# Substitutions in a minibinder designed against AdaA

The target was AdaA, a bacterial protein that combines DNA repair with transcriptional activation. The site lay mainly along a helix near the start of the modelled chain, where aliphatic and aromatic side chains are interspersed with lysine and arginine.

Target sequence: MLIKHRMTRKAFPKIYLYRRIVYAKLFIDNHYDEKIDLDNIADAAFFSRFHFIRLFHAVYKKTPHQHLSFVRIEKAKLLLTSGLSVSQVCYAVGFESASSFAGLFKRLTGQNPSVYQKDQHKRLTDIAKTPLKYIPNCFAEKKGWR

The starting design was a helical minibinder of 82 residues.

Starting sequence: GMSPEEVVEEALRMMREAKESEDRVEKALEAFDFLFDWAEKQGSLDEEAKREFSEGLSRMESIMKEDFTKEERRRVLERLAQ

Predicted starting complex, target first:
């Protein structure tokens, strides 16, 4: 049974709507490092891009594009502490342009990727020297560790 | 009725059991459908229920990422698209 066919019915059970939303989210989660066409995902999951975006946001509190951006940046934060260069991380998480990556990274984290990487390296070095200084008020000012 | 938290914990239990099943893909779909059926029966979810639903989904997805093979995850994905 085709997804588009099911989505055109007025009495379409919400269970298929939830399936398609989870499908889209899992697709993004498993393909974030590739070139993704969000319009094609919307078309495959629903008969209307507007309805897809609205429902995805209702369930996940993010649009599909926002979720893709979030996944890429969260992966980038991990990779920036692994010894890869900022350029290597940028392309590893699916960006084609370093400036686009840096702009989004700064928008979502508040820091340029290179500054973030330097700060994380300093934290690891400081923890090795004075560990108790960084066992703090856990979750101090932001979600991730400092 | 079950609270949103109780529904999510049951769905997670079903997902954990799925990873030990011979028909793992089908069992995982049953776990997702259990949560989805509950959400449908509620008609609309208040903000707490929406949060539990979203977080529960993420936790179920994490179990699959950690314990299912890439091929099994692809098959679940295909079934969700049907």
């Amino acid at each position: 049974m085709l997804i588009k066919h099911r989505m055109t019915r007025k009495a379409f059970p919400k269970i298929y709507l939830y399936r398609r939303i989870v499908y889209a989210k899992l697709f993004i989660d498993n393909h974030y490092d590739e070139k993704i066409d969000l319009d094609n995902i919307a078309d495959a999951a629903f008969f209307s891009r507007f309805h897809f975006i609205r429902l995805f946001h209702a369930v996940y509190k993010k649009t599909p594009h926002q979720h893709l951006s979030f996944v890429r940046i969260e992966k980038a934060k991990l990779l920036l502490t692994s010894g890869l260069s900022v350029s290597q991380v940028c392309y590893a998480v699916g960006f084609e342009s370093a400036s686009s990556f840096a702009g989004l990274f700064k928008r979502l984290t508040g820091q340029n990727p290179s500054v973030y990487q330097k700060d994380q390296h300093k934290r690891l070095t400081d923890i090795a020297k004075t560990p108790l200084k960084y066992i703090p008020n856990c979750f101090a000012e932001k979600k991730g560790w400092r | 009725g079950m609270s949103p938290e109780e529904v999510v914990e049951e769905a997670l239990r079903m997902m954990r059991e799925a990873k030990e099943s011979e028909d793992r893909v089908e069992k995982a779909l049953e776990a997702f459908d259990f949560l989805f059926d509950w959400a449908e029966k509620q008609g609309s979810l208040d903000e707490e229920a929406k949060r539990e639903f979203s977080e529960g989904l993420s936790r179920m997805e994490s179990i699959m990422k950690e314990d299912f093979t890439k091929e099994e995850r692809r098959r679940v994905l295909e079934r969700l698209a049907q």

All structures and binding outcomes described here came from computational prediction, and none was measured in an assay. Each mutant carried one or two substitutions in the binder and was compared with the current lead, the best design up to that point.

## Glutamate 40 to arginine and phenylalanine 53 to tyrosine

Glu40, in the binder's second helix, lay against target Lys14, while Phe53, in its third, contacted target Tyr18 and Val59. The resulting mutant was predicted to be a far looser binder than the starting design. No reliable pose emerged. A positive charge beside the lysine or a hydroxyl in a hydrophobic contact could have been responsible.

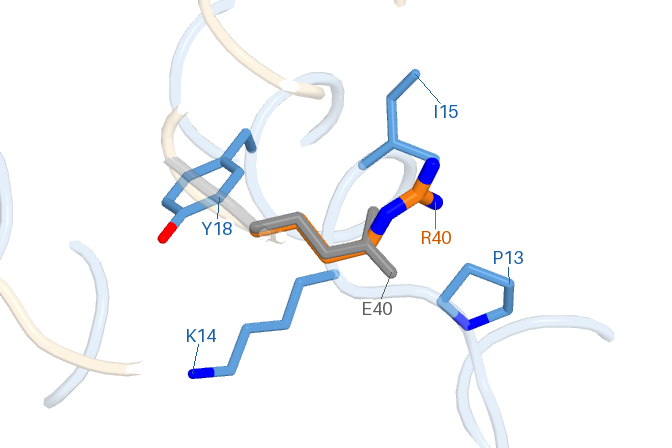
Glutamate 40 to arginine, overlaid on the earlier pose near target Lys14 and Ile15, with the old side chain gray, the new one orange and target residues blue. Dashes in these pictures mark polar contacts in a single prediction; some don't hold up in repeat predictions, and the text doesn't count them.

## Aspartate 33 to histidine and glutamate 40 to tyrosine

Asp33, in the second helix, touched target Ile15 and formed a salt bridge with target Arg19, and Glu40 adjoined target Lys14. With both replaced, binding was expected to decrease sharply. The mutant could not be placed with confidence, perhaps because two acids had been removed opposite a basic surface.

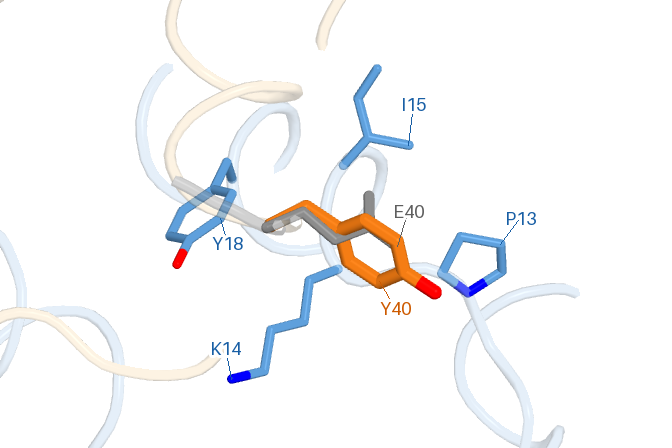
Glutamate 40 to tyrosine, overlaid on the earlier pose near target Lys14, Ile15 and Tyr18.

## Glutamine 82 to leucine

Gln82, the binder's last residue, had no consistent contact with the target. In silico, the mutant's affinity declined steeply. Its pose was uncertain, and the contacts offered no explanation.

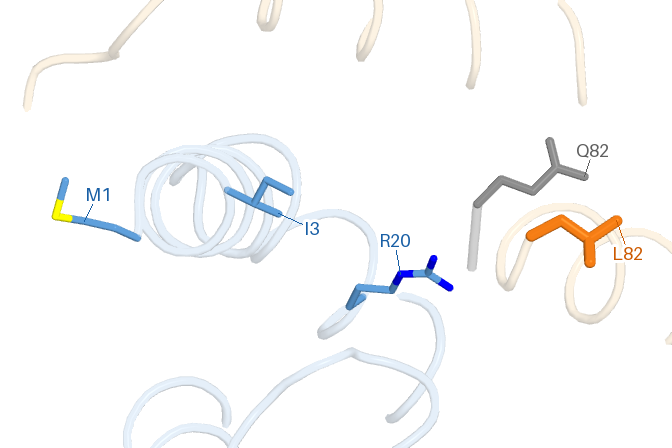
Glutamine 82 to leucine, with target Met1, Ile3 and Arg20.

## Lysine 50 to arginine and alanine 81 to glycine

Lys50, in the third helix, sat near the like charge of target Lys61, and Ala81, ending the fourth, rested on target Tyr23. This pair gave a tighter predicted binder, which became the current lead. Arg50 remained near target Lys61 but also reached target Ala58, while Gly81 made a backbone hydrogen bond to target Arg20. Losing the methyl group may have allowed a closer approach, although neither substitution was tested alone.

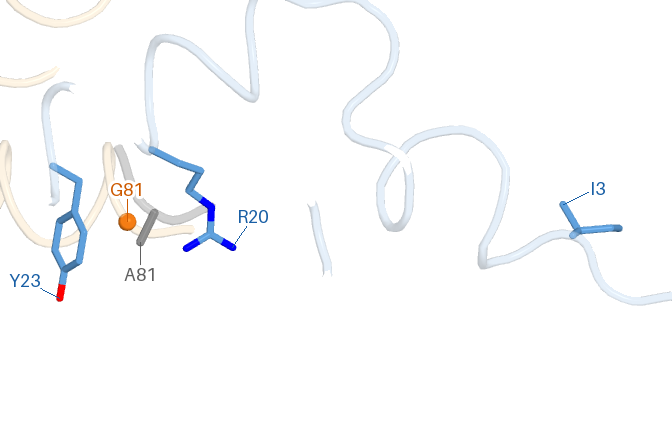
Alanine 81 to glycine, with target Ile3, Arg20 and Tyr23.

## Leucine 80 to phenylalanine

Leu80, in the fourth helix, contacted target Arg19 and Tyr23. With phenylalanine in its place, binding was expected to increase, and the substitution was carried forward. Phe80 kept those contacts, added target Val22 and Leu26, and made a backbone hydrogen bond to target Arg19.

The pose also shifted. Binder Ala39 and Leu45 met target Ile15 and binder Arg50 met target Phe12, while contacts with target Ala58 and Val59 lapsed. The gain may have owed as much to this repositioning as to the ring's own packing.

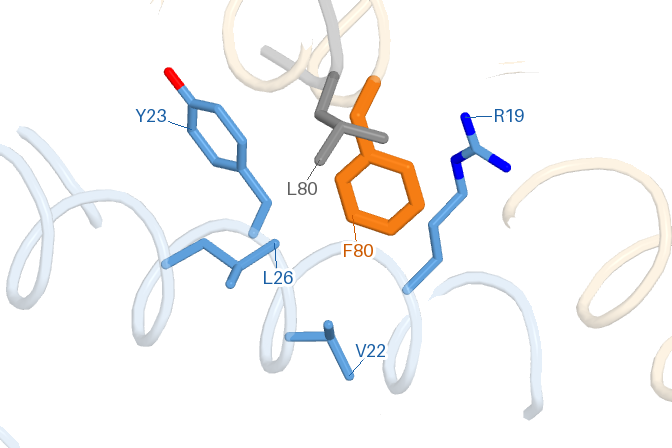
Leucine 80 to phenylalanine, with the old binder overlaid on the new pose beside target Arg19, Val22, Tyr23 and Leu26.

## Leucine 57 to isoleucine and phenylalanine 80 to valine

Leu57, in the third helix, lay against target Val22, and Phe80 spanned the patch from target Arg19 to Leu26. Computed affinity declined relative to the current lead. Ile57 additionally reached target Leu26, whereas Val80 retained only the backbone hydrogen bond. Either β-branched residue may have fitted its helix or the interface less well.

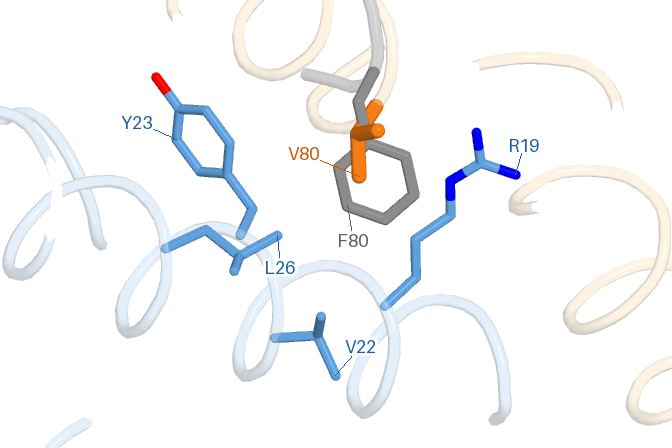
Phenylalanine 80 to valine, with target Arg19, Val22, Tyr23 and Leu26.

## Glutamate 47 to arginine

Glu47, early in the third helix, formed a salt bridge with target Lys10. The mutant was predicted to bind about as tightly as the current lead and was not adopted. Arg47 found no lasting partner, suggesting that this peripheral salt bridge had contributed little.

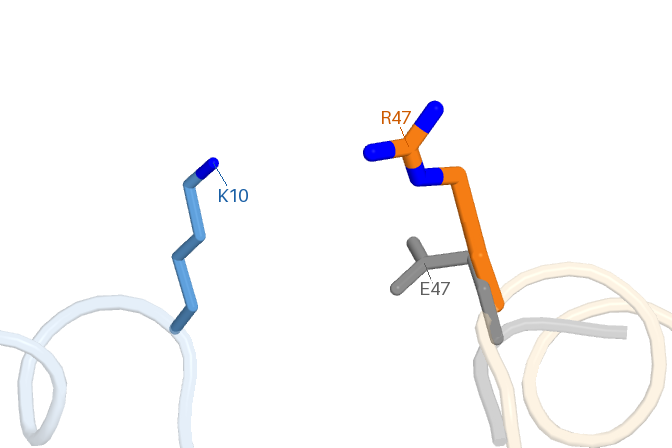
Glutamate 47 to arginine, with target Lys10.

## Serine 58 to glutamate and leucine 77 to isoleucine

Ser58, in the third helix, made no regular contact, while Leu77, in the fourth, contacted target Tyr23, Leu26 and Phe27. Binding was expected to increase, and this mutant became the current lead. Glu58 grazed target Lys25, and Ile77 exchanged target Phe27 for Asn30 while keeping its other partners. Charge complementarity or a better hydrophobic fit could each account for the gain.

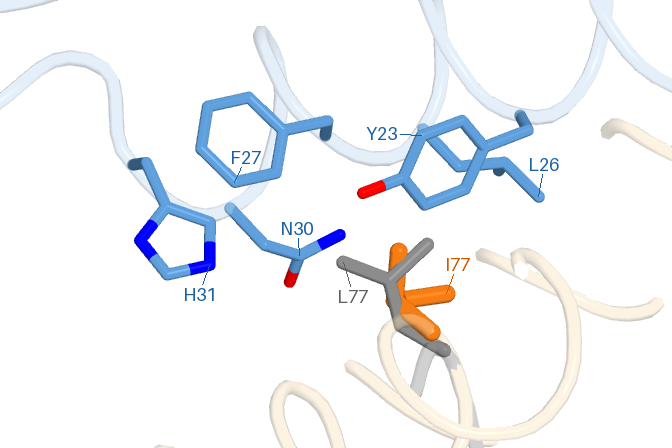
Leucine 77 to isoleucine, with target Tyr23, Leu26, Phe27 and Asn30.

## Phenylalanine 36 to tyrosine and glycine 81 to alanine

Phe36, in the second helix, nestled among target Tyr18, Arg19 and Val22, and Gly81 was hydrogen bonded to target Arg20. In silico, affinity fell far below that of the current lead. In a shifted pose, Tyr36 kept only target Arg19, Ala81 traded the hydrogen bond for target Tyr23, and binder Phe32 left target Leu26. The added hydroxyl or methyl group may have crowded the interface.

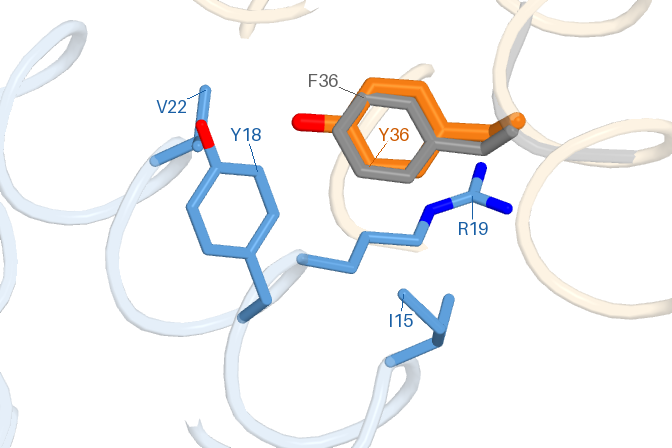
Phenylalanine 36 to tyrosine, with target Ile15, Tyr18, Arg19 and Val22.

## Aspartate 33 to tyrosine

Binder Asp33 still formed its salt bridge with target Arg19. The tyrosine mutant was predicted to be a much looser binder. Tyr33 only brushed the arginine, binder Phe32 lost target Leu26, and binder Arg74 lost its hydrogen bond to target Asn30. Together with the earlier histidine mutant, this suggested that the position favored a small acid.

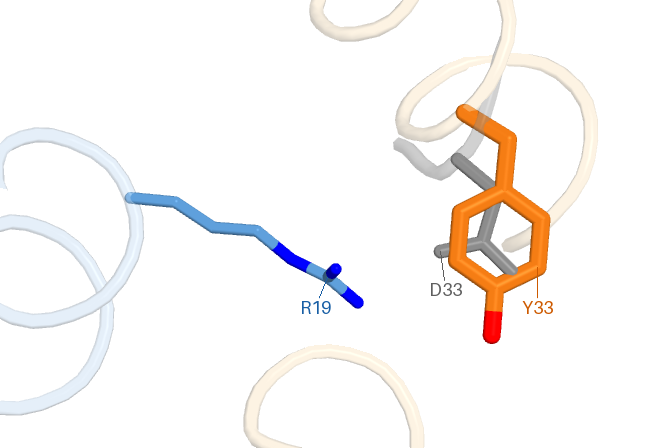
Aspartate 33 to tyrosine, with target Arg19.

## Glutamate 61 to tyrosine and arginine 73 to histidine

Glu61, in the third helix, formed a salt bridge with target Lys25 and lay against target Leu26 and the like-charged Asp29. Both it and Arg73, in the fourth helix, were hydrogen bonded to target Asn30. With the two substitutions, binding was expected to decrease greatly.

Tyr61 kept the hydrogen bond but not the salt bridge, and His73 scarcely reached target Asn30. The pose moved, separating binder Phe32 from target Leu26 and binder Phe36 from target Val22. Binder Glu58 took over the pairing with target Lys25, apparently without making up for these losses.

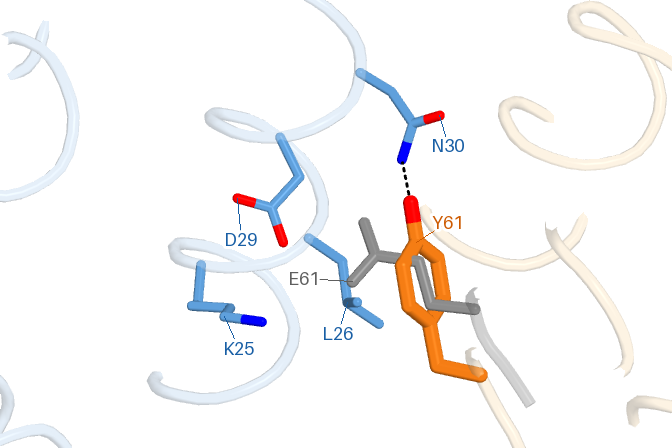
Glutamate 61 to tyrosine, with target Lys25, Leu26, Asp29 and Asn30.

## Leucine 45 to phenylalanine and glutamate 47 to aspartate

Leu45, in a binder loop, contacted target Ile15 and Tyr18, while Glu47 now only skimmed target Lys10. Modelled affinity was on par with the current lead, which was retained. Phe45 had the same partners as the leucine, and Asp47 lightly touched target Thr8 and Arg9. Binder Ser54 gained hydrogen bonds to target Tyr18 without evident net benefit.

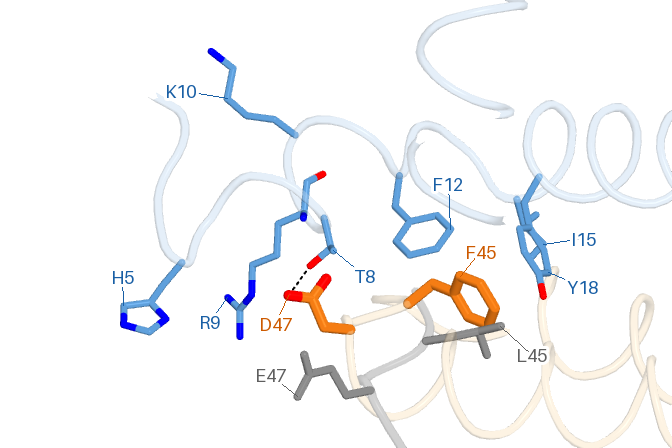
Leucine 45 to phenylalanine and glutamate 47 to aspartate, with target Thr8, Arg9, Lys10, Ile15 and Tyr18.

## Arginine 74 to threonine and glycine 81 to aspartate

Arg74, in the fourth helix, lay along the target's Asn30 and His31, hydrogen bonded to the Asn30 backbone, and formed salt bridges with the target's Asp33 and Glu34. Gly81 made its backbone hydrogen bond to target Arg20. The resulting mutant was a looser binder in the prediction. Thr74 lost the whole network, which probably outweighed a new salt bridge between Asp81 and target Arg20.

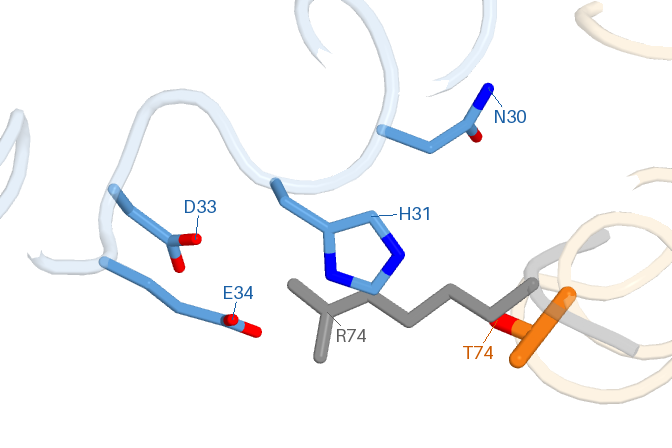
Arginine 74 to threonine, with target Asn30, His31, Asp33 and Glu34.

## Phenylalanine 80 to lysine

Phe80 covered target Arg19, Val22, Tyr23 and Leu26. With lysine there, binding was expected to drop steeply. Lys80 retained target Tyr23 but brought a positive charge close to target Arg19, and binder Ile77 lost target Tyr23. Repulsion was a likely cause, even though binder Asp37 and Glu40 gained salt bridges to that arginine.

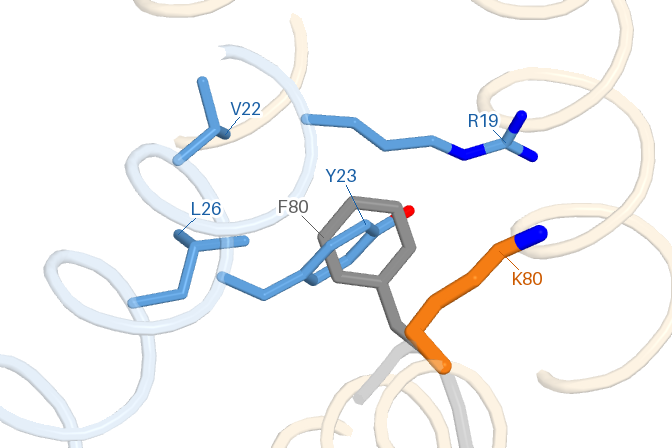
Phenylalanine 80 to lysine, with target Arg19, Val22, Tyr23 and Leu26.

## Phenylalanine 36 to methionine and leucine 57 to lysine

Phe36 and Leu57 both contacted target Val22, with the ring also meeting target Tyr18 and Arg19. Computed affinity declined severely, and no dependable pose was obtained. Burying a charge against the valine, or losing the rigid ring, may have disrupted the hydrophobic middle of the interface.

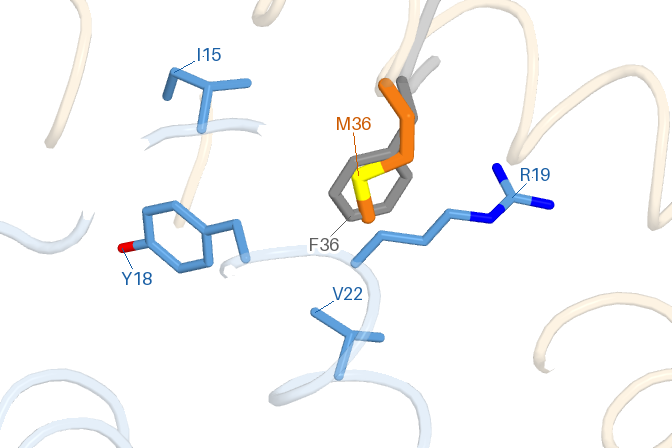
Phenylalanine 36 to methionine, with target Ile15, Tyr18, Arg19 and Val22.

## Arginine 73 to alanine

Arg73 formed a hydrogen bond with target Asn30. The alanine mutant was predicted to bind more loosely than the current lead. Ala73 made only marginal contact with the asparagine, which implied that the hydrogen bond had been useful.

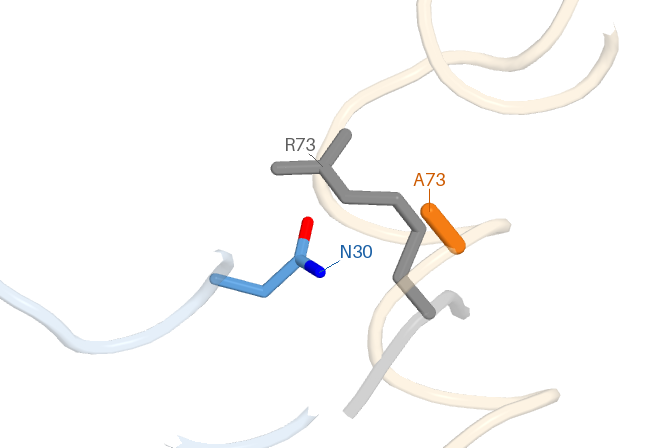
Arginine 73 to alanine, with target Asn30.

## Arginine 50 to glutamate and phenylalanine 80 to methionine

Arg50 rested on target Phe12, and Phe80 occupied the patch between target Arg19 and Leu26. Binding was expected to decrease by a wide margin. Glu50 lost its hold on the target, Met80 kept only target Leu26, and binder Phe32 left that leucine as the pose shifted. Either substitution could have unsettled the binder.

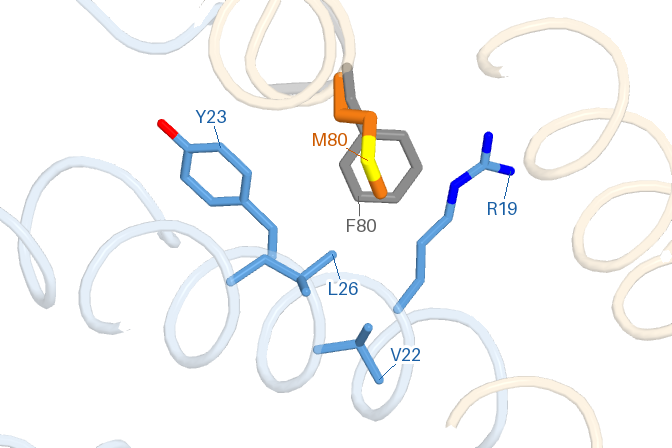
Phenylalanine 80 to methionine, with target Arg19, Val22, Tyr23 and Leu26.

## Phenylalanine 80 to alanine

This substitution removed the ring that contacted target Arg19, Val22, Tyr23 and Leu26. In silico, affinity was about level with the current lead, which stayed in place. Ala80 touched only target Tyr23, which binder Ile77 lost and binder Phe36 gained.

Binder Asp37 and Glu40 formed salt bridges with target Arg19, as in the lysine mutant, but here without a competing positive charge. These rearrangements may have compensated for the ring, and side-chain size alone could not explain the results at this position.

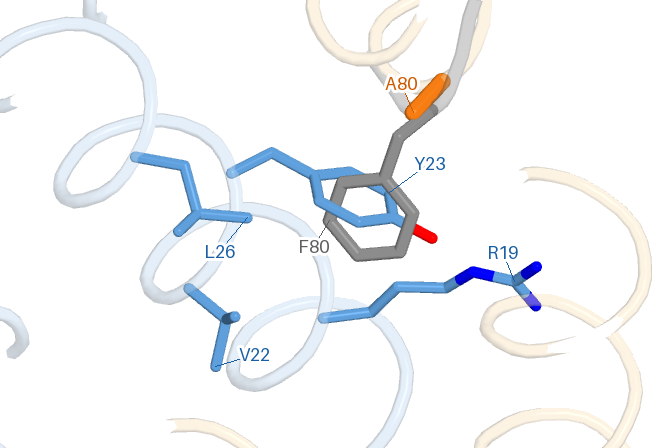
Phenylalanine 80 to alanine, with target Arg19, Val22, Tyr23 and Leu26.

## Phenylalanine 32 to methionine and phenylalanine 80 to leucine

Phe32, in the second helix, and Phe80 both lay against target Leu26, the latter also reaching target Arg19, Val22 and Tyr23. The resulting mutant was predicted to be a far looser binder. Met32 hardly met the leucine, and Leu80 kept only target Tyr23. Removing both rings probably left target Leu26 poorly covered.

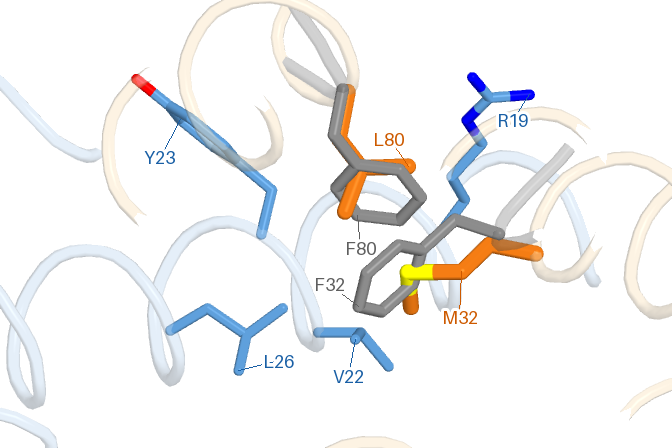
Phenylalanine 80 to leucine and phenylalanine 32 to methionine, with target Arg19, Val22, Tyr23 and Leu26.

## The resulting design

The best design carried lysine 50 to arginine, serine 58 to glutamate, leucine 77 to isoleucine, leucine 80 to phenylalanine and alanine 81 to glycine. It was predicted to bind far better than the starting design, through a confidently modelled interface.

Final sequence: GMSPEEVVEEALRMMREAKESEDRVEKALEAFDFLFDWAEKQGSLDEEARREFSEGLERMESIMKEDFTKEERRRVIERFGQ

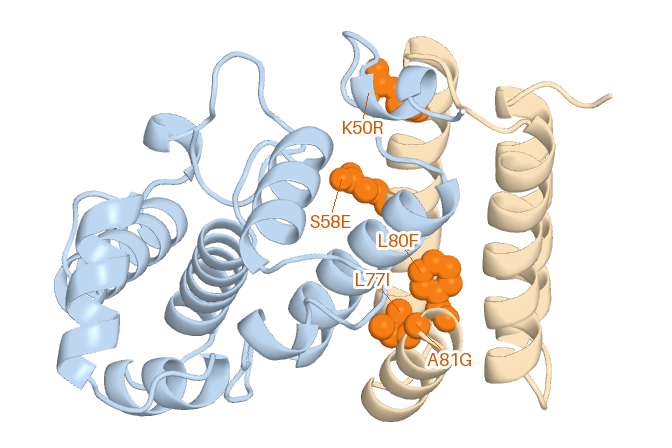
The whole final complex, with the target pale blue, the binder pale orange and side chains that differ from the start as orange spheres.

## What the predictions favored at this site

The predictions favored hydrophobic cover for the target's Tyr18, Val22, Tyr23 and Leu26, supplied by binder Phe32, Phe36, Phe53, Leu57, Ile77 and Phe80. Mutants that added a hydroxyl or charge to this group fared poorly, though most carried a second substitution. The contact between binder Phe32 and target Leu26 was lost in several of the weakest predicted binders. At position 80, phenylalanine outperformed leucine and alanine could stand in for it, but a positive charge was strongly disfavored.

Around this core, the predictions favored complementary polar residues. These were aspartate at binder position 33 for target Arg19, glutamate at 61 for target Lys25, arginine at 73 for target Asn30, and arginine at 74 for the target's Asp33 and Glu34. Binder Arg50, Glu58, Ile77 and Gly81 entered in pairs, so their individual value remained unresolved, while positions 45 and 47 tolerated the changes tried. The changes to avoid were leucine at the binder's C-terminus, for reasons that stayed unclear, and above all the removal of acids or addition of positive charge beside target Arg19.